Fitting an antibody to a helical face of a putative Se/S carrier domain

The surface this antibody covers is mostly helical. Two leucines, a methionine and a histidine form a largely nonpolar patch, beside a positively charged stretch of arginine and lysine, with acidic side chains around the edges. The target is a putative Se/S carrier protein-like domain-containing protein from Synergistota, possibly just one domain of it.

Target sequence: MECIATFETTHMALLFERTMRKNGLNVKIVPVPRSLSSSCGLACRYPCEEEERVRSMVQEGQIDVSGYHRL

Starting antibody Fv, heavy and light variable domains: VH: QVQLVQSGAEVKKPGASVKVSCKAFGYTFTRYEMHWVRQAPGQGLEWVGWINPRRGRTNYAQKFQGRVTMTRDTSISTAYMELSRLRSDDTAVYYCARDNMRYIMFDIWGQGTMVTVSS VL: DIQMTQSPSSVSASVGDRVTIACRASESIFLVLNWYQQRPGKAPQLLIYAASYLQSGVPSRFSGSGSGTDFTLTINSLQPEDFATYYCQQPKSTRVTFGGGTKLEIK

All structures and binding outcomes here are computed, not measured, so read them as predictions. Numbering is sequential along each chain. Antibody residues are marked heavy or light, and the rest belong to the target.

At the start, heavy Glu33, Trp50 and Asp99 gather around the target's Lys22, with the aspartate also reaching Arg18. Heavy Arg102 and Ile104 cover the nonpolar patch together with light Phe30 and Val32. Each trial mutates the parent, meaning the best design so far.

Trial 1. With heavy R102K and light K92R, the antibody is predicted to bind far less readily. In the parent, heavy Arg102 in CDR-H3 rests against Met12, hydrogen-bonds to the Gln62 backbone and forms a salt bridge with Asp64, while light Lys92 pairs with Glu17. The variant keeps both charges but cannot be placed reliably on the target. Lysine may be unable to replace arginine's broad, flat tip, though the two mutations are not separated here. The parent stays.

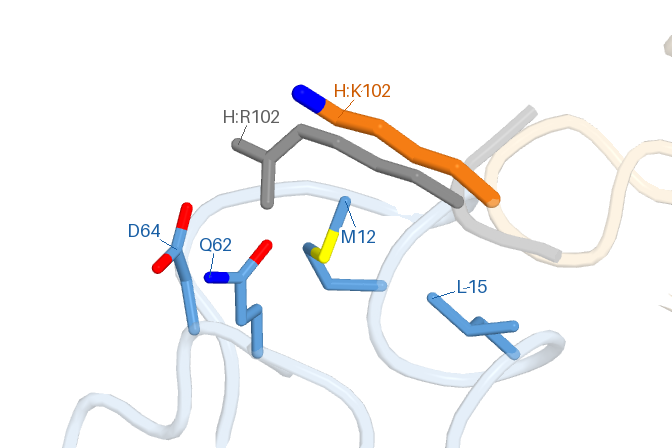
Heavy R102K, with the old side chain in gray, the new one in orange, and target Met12, Leu15, Gln62 and Asp64 in blue. Throughout, dashed lines are the polar contacts of just the one model drawn; the text follows the consensus of the predictions, so the two can differ.

Trial 2. Think of heavy E33D/Y103R as an upgrade to predicted binding. In CDR-H1, the shorter aspartate keeps the salt bridge to Lys22 but no longer packs against it. Heavy residue 103 only grazes His11, whether it is tyrosine or arginine. These contacts do not explain the gain, and neither mutation can take sole credit. Both are carried forward.

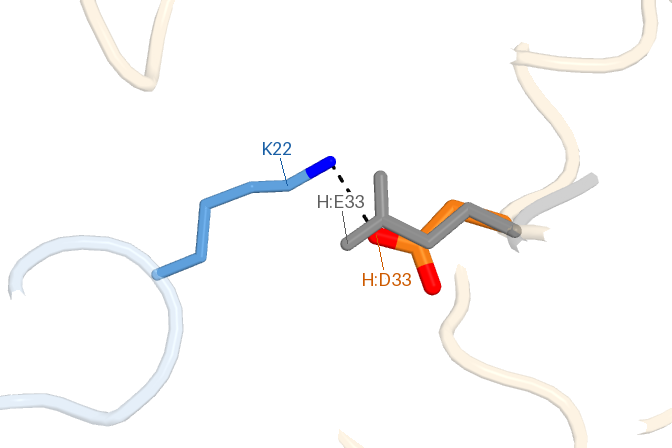
Heavy E33D beside target Lys22.

Trial 3. For the variant with heavy D33S and light P91Y, modelled affinity falls steeply, and no dependable binding position emerges. Serine lacks the charge that paired heavy Asp33 with Lys22. Light Pro91 hydrogen-bonds to Arg18 through its backbone, and trading its rigid ring for a bulky tyrosine could reshape CDR-L3. Either change might be responsible, and both are dropped.

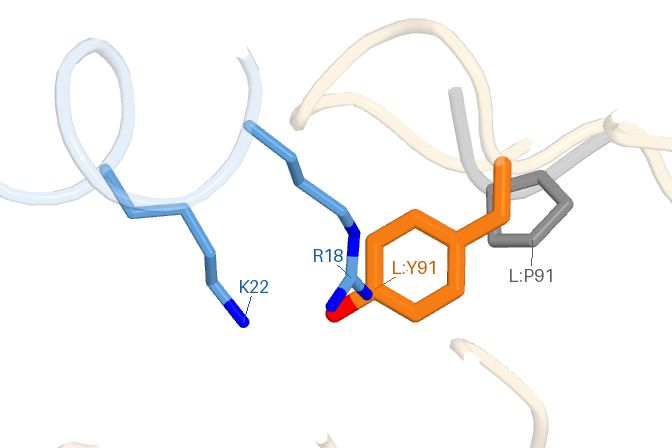
Light P91Y laid onto the parent's pose, with target Arg18 and Lys22.

Trial 4. Next to the parent, the heavy I104Y variant is expected to bind far worse. The isoleucine sits against Leu15 and Arg18, where a leucine and the hydrocarbon stem of an arginine make natural partners for a nonpolar side chain. With tyrosine, the modelled complex is too uncertain to read contacts from. The rigid ring may fit this spot poorly, and isoleucine stays.

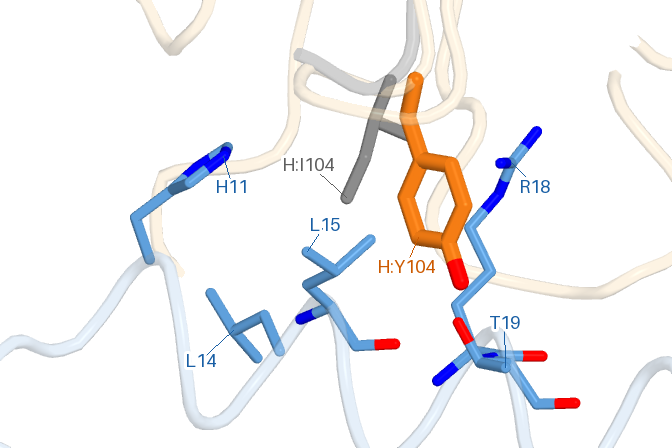
Heavy I104Y overlaid on the parent's pose, among target His11, Leu14, Leu15, Arg18 and Thr19.

Trial 5. After heavy I104W, computed affinity is much lower. Tryptophan does find a place, reaching His11 and Leu14 as well as Leu15 and Arg18. Touching more of the helix need not mean fitting it better, and the large indole may crowd the surrounding interface. The parent is unchanged.

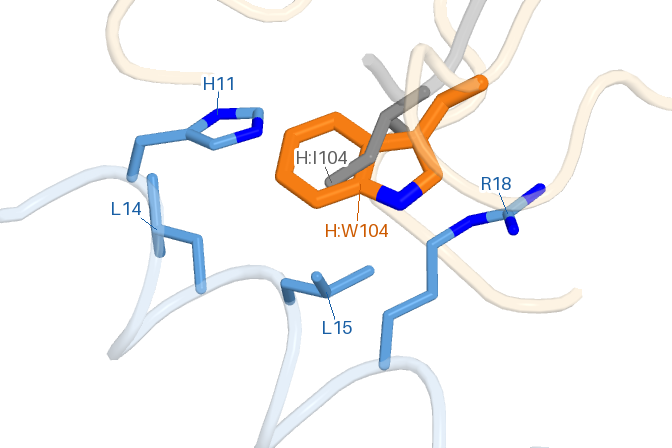
Heavy I104W with target His11, Leu14, Leu15 and Arg18.

Trial 6. Carrying heavy I104L, the antibody binds less readily in the model. Leucine matches isoleucine in size, keeps Leu15 and Arg18 and adds His11, so the contacts alone do not account for the loss. The two side chains branch at different carbons, which suggests that shape matters here as well as oiliness. Leucine is not kept.

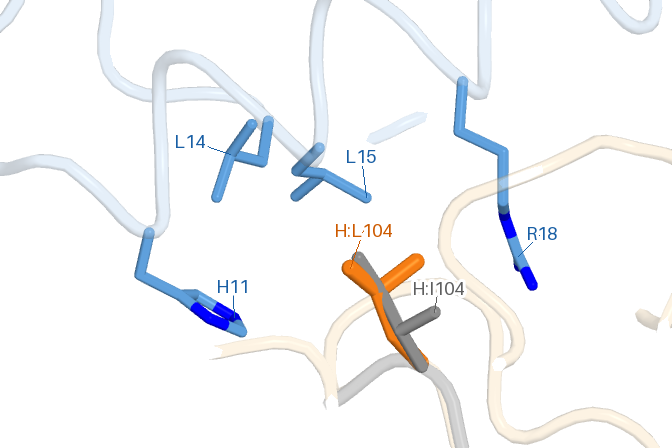
Heavy I104L next to target His11, Leu14, Leu15 and Arg18.

Trial 7. Count light T94V as a predicted upgrade. This CDR-L3 position leans on Arg21 and Lys22 both before and after. Valine has nearly threonine's shape, with a methyl in place of the hydroxyl, and probably suits the hydrocarbon stems of those residues better. Elsewhere, heavy Arg57 loses its hydrogen bond to the Lys22 backbone and ends up near the similarly charged Arg53. Even so, this variant becomes the parent.

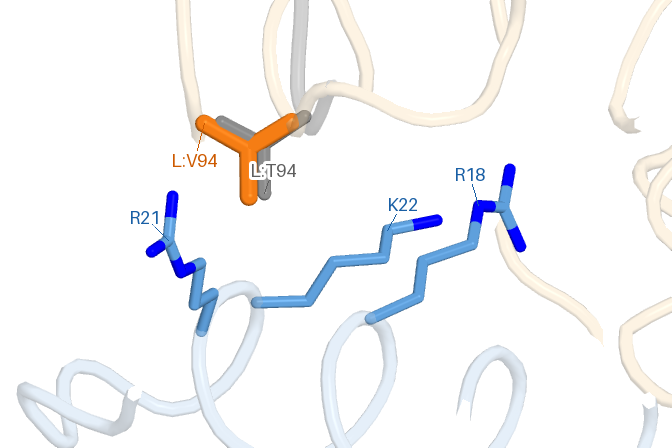
Light T94V with target Arg18, Arg21 and Lys22.

Trial 8. For heavy D33E/R57S, predicted affinity falls relative to the parent. Glutamate packs on Lys22 again and keeps the salt bridge. In CDR-H2, serine removes the positive charge near Arg53 but also gives up arginine's contact with Asn23, making no lasting contact of its own. The cost could come from either site, and neither mutation is retained.

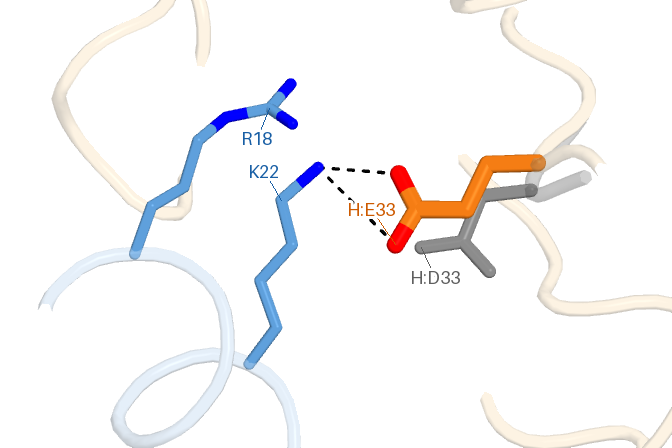
Heavy D33E near target Arg18 and Lys22.

Trial 9. Compared with the parent, heavy H35W/I104D is predicted to bind far worse, with no trustworthy placement on the target. Heavy His35 only brushes Arg18 and Lys22, and tryptophan may be too large for its space. Aspartate puts a charge where isoleucine met Leu15, and burying a charge against hydrocarbon is usually costly. Both explanations are plausible, and the parent stands.

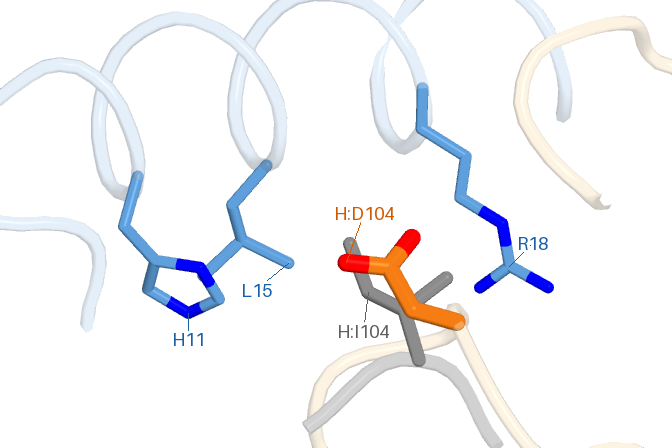
Heavy I104D laid onto the parent's pose, with target His11, Leu15 and Arg18.

Trial 10. After heavy I104M, modelled affinity is higher. Methionine keeps Leu15 and Arg18 and extends to His11 and Leu14, while heavy Arg102 picks up packing on Met12 that the parent lacked. Tryptophan reached the same residues as methionine, so the likely difference is that a slim, unbranched chain can bend to follow the helix. Methionine joins the parent.

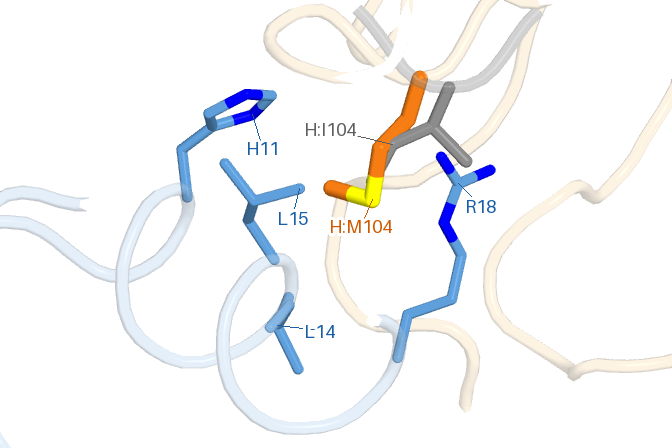
Heavy I104M among target His11, Leu14, Leu15 and Arg18.

Trial 11. Given heavy M104Y, the antibody is expected to bind far less readily. This time tyrosine can be placed: it touches the same residues as methionine and adds hydrogen bonds to the backbone of His11, Leu14 and Leu15. However, heavy Arg102 loses both its Met12 packing and its Asp64 salt bridge. The ring seems to gain its contacts at a neighbor's expense, and methionine remains.

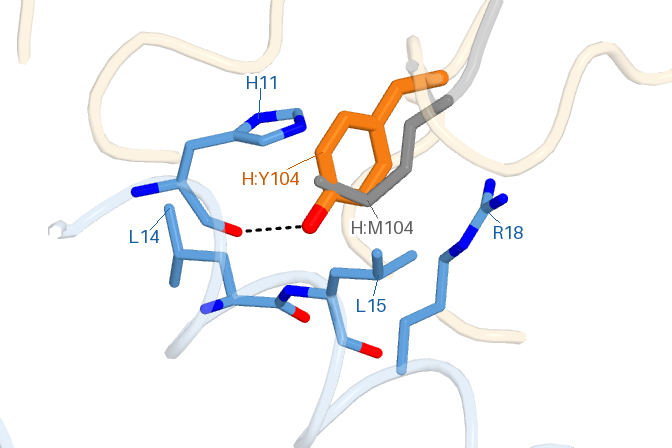
Heavy M104Y with target His11, Leu14, Leu15 and Arg18.

Trial 12. Think of heavy R54F as neutral for predicted binding. This CDR-H2 arginine forms a salt bridge with Glu60, whereas phenylalanine makes no consistent contact. The bridge appears dispensable, perhaps because heavy Arg55 pairs with the same glutamate. The parent is kept.

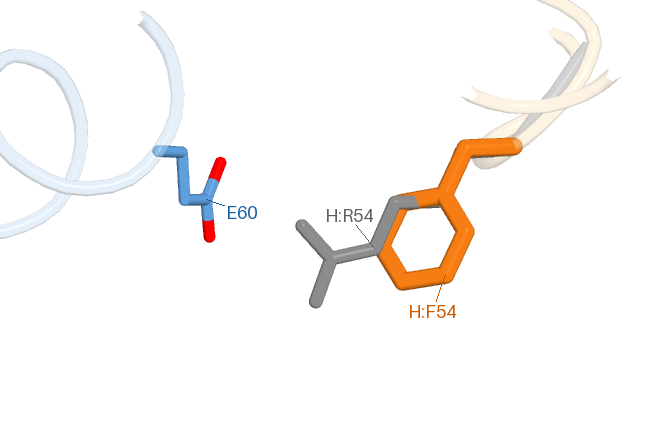
Heavy R54F and target Glu60.

Trial 13. For heavy R55D, computed affinity stays about level. Reversing the charge removes this position's bridge to Glu60. Meanwhile, heavy Arg57 leaves Arg53 and regains the Lys22 backbone, and heavy Arg102 slips off Met12. These shifts may cancel, or the bridge may simply be worth little. The mutation is not adopted.

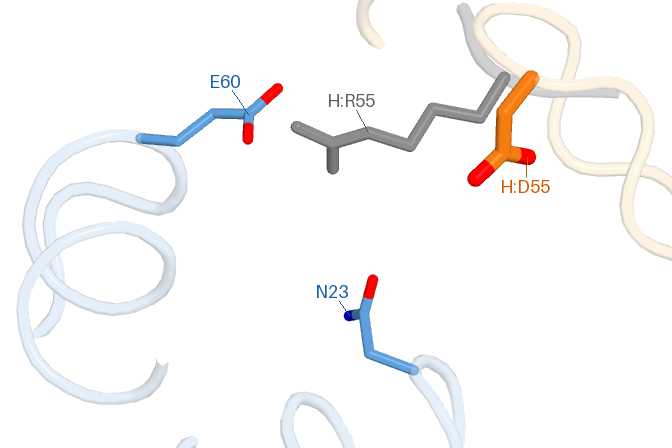
Heavy R55D with target Asn23 and Glu60.

Trial 14. Next to the parent, heavy D33L/R54K binds far worse in the model, and its position on the target is uncertain. Leucine cannot replace aspartate's salt bridge to Lys22, while lysine preserves the charge that faced Glu60. Since heavy position 54 tolerated phenylalanine, the lost acid is the likelier cause, although it was not tested alone. Both mutations are discarded.

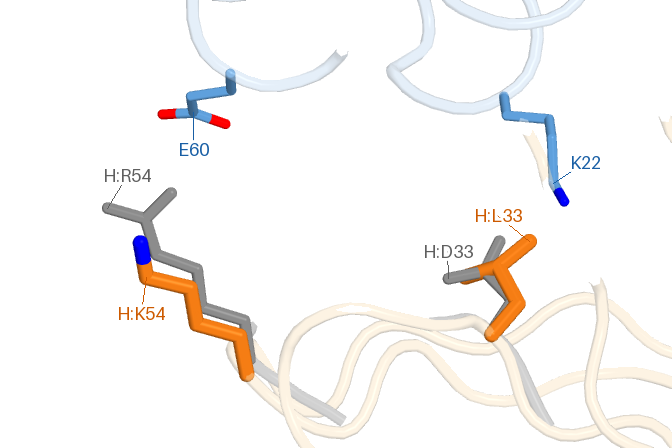
Heavy D33L/R54K overlaid on the parent's pose, with target Lys22 and Glu60.

Trial 15. After heavy R57H/D99Y, predicted affinity is much lower, and no convincing complex is found. In the parent, heavy Arg57 touches Asn23, and heavy Asp99 in CDR-H3 forms salt bridges to both Arg18 and Lys22. Replacing that acid with a large neutral ring probably does most of the harm, but histidine may contribute. The parent carries on.

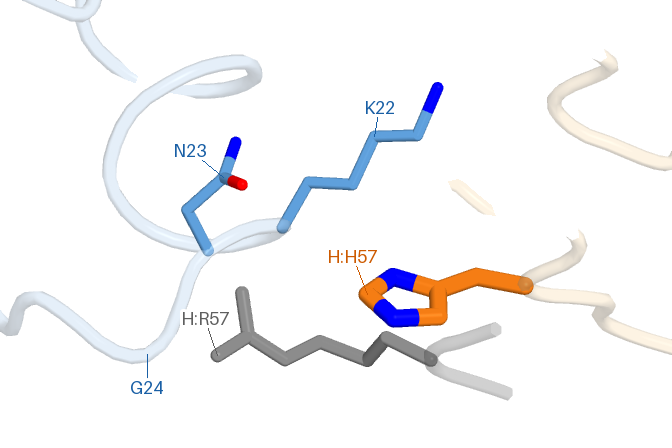
Heavy R57H near target Lys22, Asn23 and Gly24.

Trial 16. With heavy R55Y, the antibody is predicted to bind much as before. Tyrosine trades the Glu60 salt bridge for a hydrogen bond to the same residue. Positive, negative and aromatic side chains have now fared alike here, suggesting a permissive position. Arginine stays.

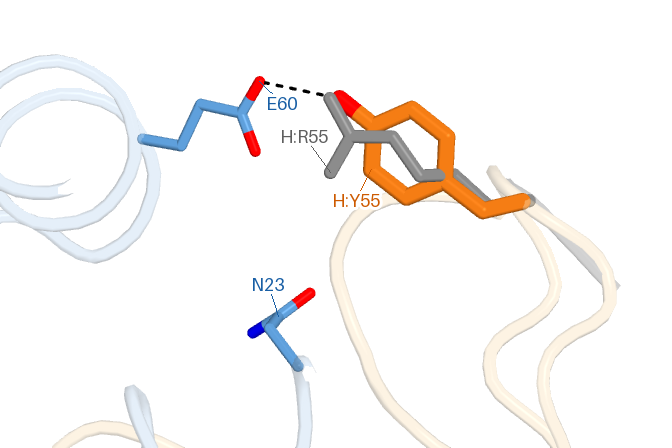
Heavy R55Y beside target Asn23 and Glu60.

Trial 17. Regard light L31M/K92R as neutral for modelled binding. In CDR-L1, leucine only skimmed His11, while methionine lies against His11 and Leu14. Arginine maintains the salt bridge that lysine made with Glu17. The pair brings no clear benefit and is not kept, but its harmlessness points toward heavy R102K as the problem in trial 1.

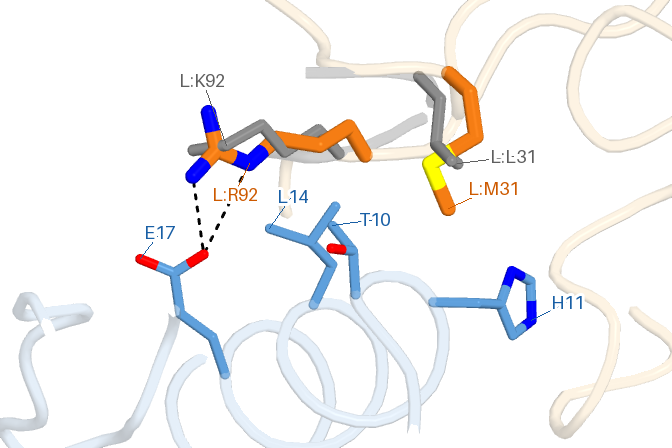
Light L31M/K92R with target Thr10, His11, Leu14 and Glu17.

The best design of the series is the one from trial 10, which carries heavy E33D/Y103R/I104M and light T94V. It is predicted to bind far better than the start, and its interface is modelled with confidence.

Final sequences: VH: QVQLVQSGAEVKKPGASVKVSCKAFGYTFTRYDMHWVRQAPGQGLEWVGWINPRRGRTNYAQKFQGRVTMTRDTSISTAYMELSRLRSDDTAVYYCARDNMRRMMFDIWGQGTMVTVSS VL: DIQMTQSPSSVSASVGDRVTIACRASESIFLVLNWYQQRPGKAPQLLIYAASYLQSGVPSRFSGSGSGTDFTLTINSLQPEDFATYYCQQPKSVRVTFGGGTKLEIK

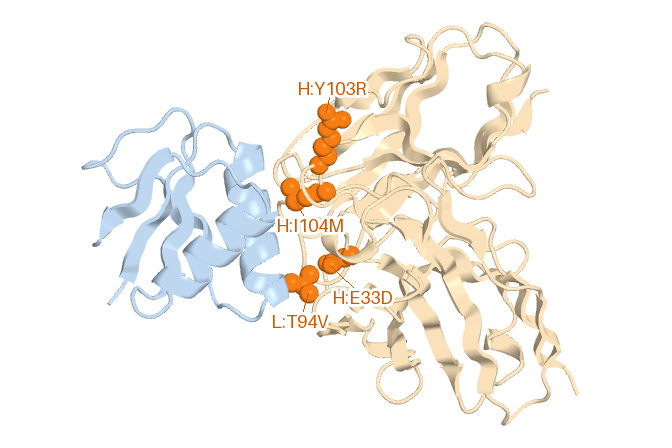
The whole final complex, with the target in pale blue, the antibody in pale orange, and side chains that differ from the start as orange spheres.

So what does this target want? The predictions favor acids facing Arg18 and Lys22, supplied by heavy Asp33 and Asp99, with heavy Trp50 and the small nonpolar light Val94 packed against the same basic stretch. Every variant that removed either acid did far worse, though each also carried a second mutation. Over His11, Leu14 and Leu15, they favor flexible, nonpolar methionine at heavy 104, ahead of isoleucine and then leucine, and they probably favor keeping heavy Arg102 to reach Gln62 and Asp64. Light Phe30 and Val32 also cover Leu14 but, like heavy Trp50, were never varied.

Heavy positions 54 and 55, near Glu60, look free to change one at a time. The things to avoid, by these predictions, are large aromatic rings at heavy 104, loss of the acids facing Lys22, and extra contacts that displace a well-seated neighbor.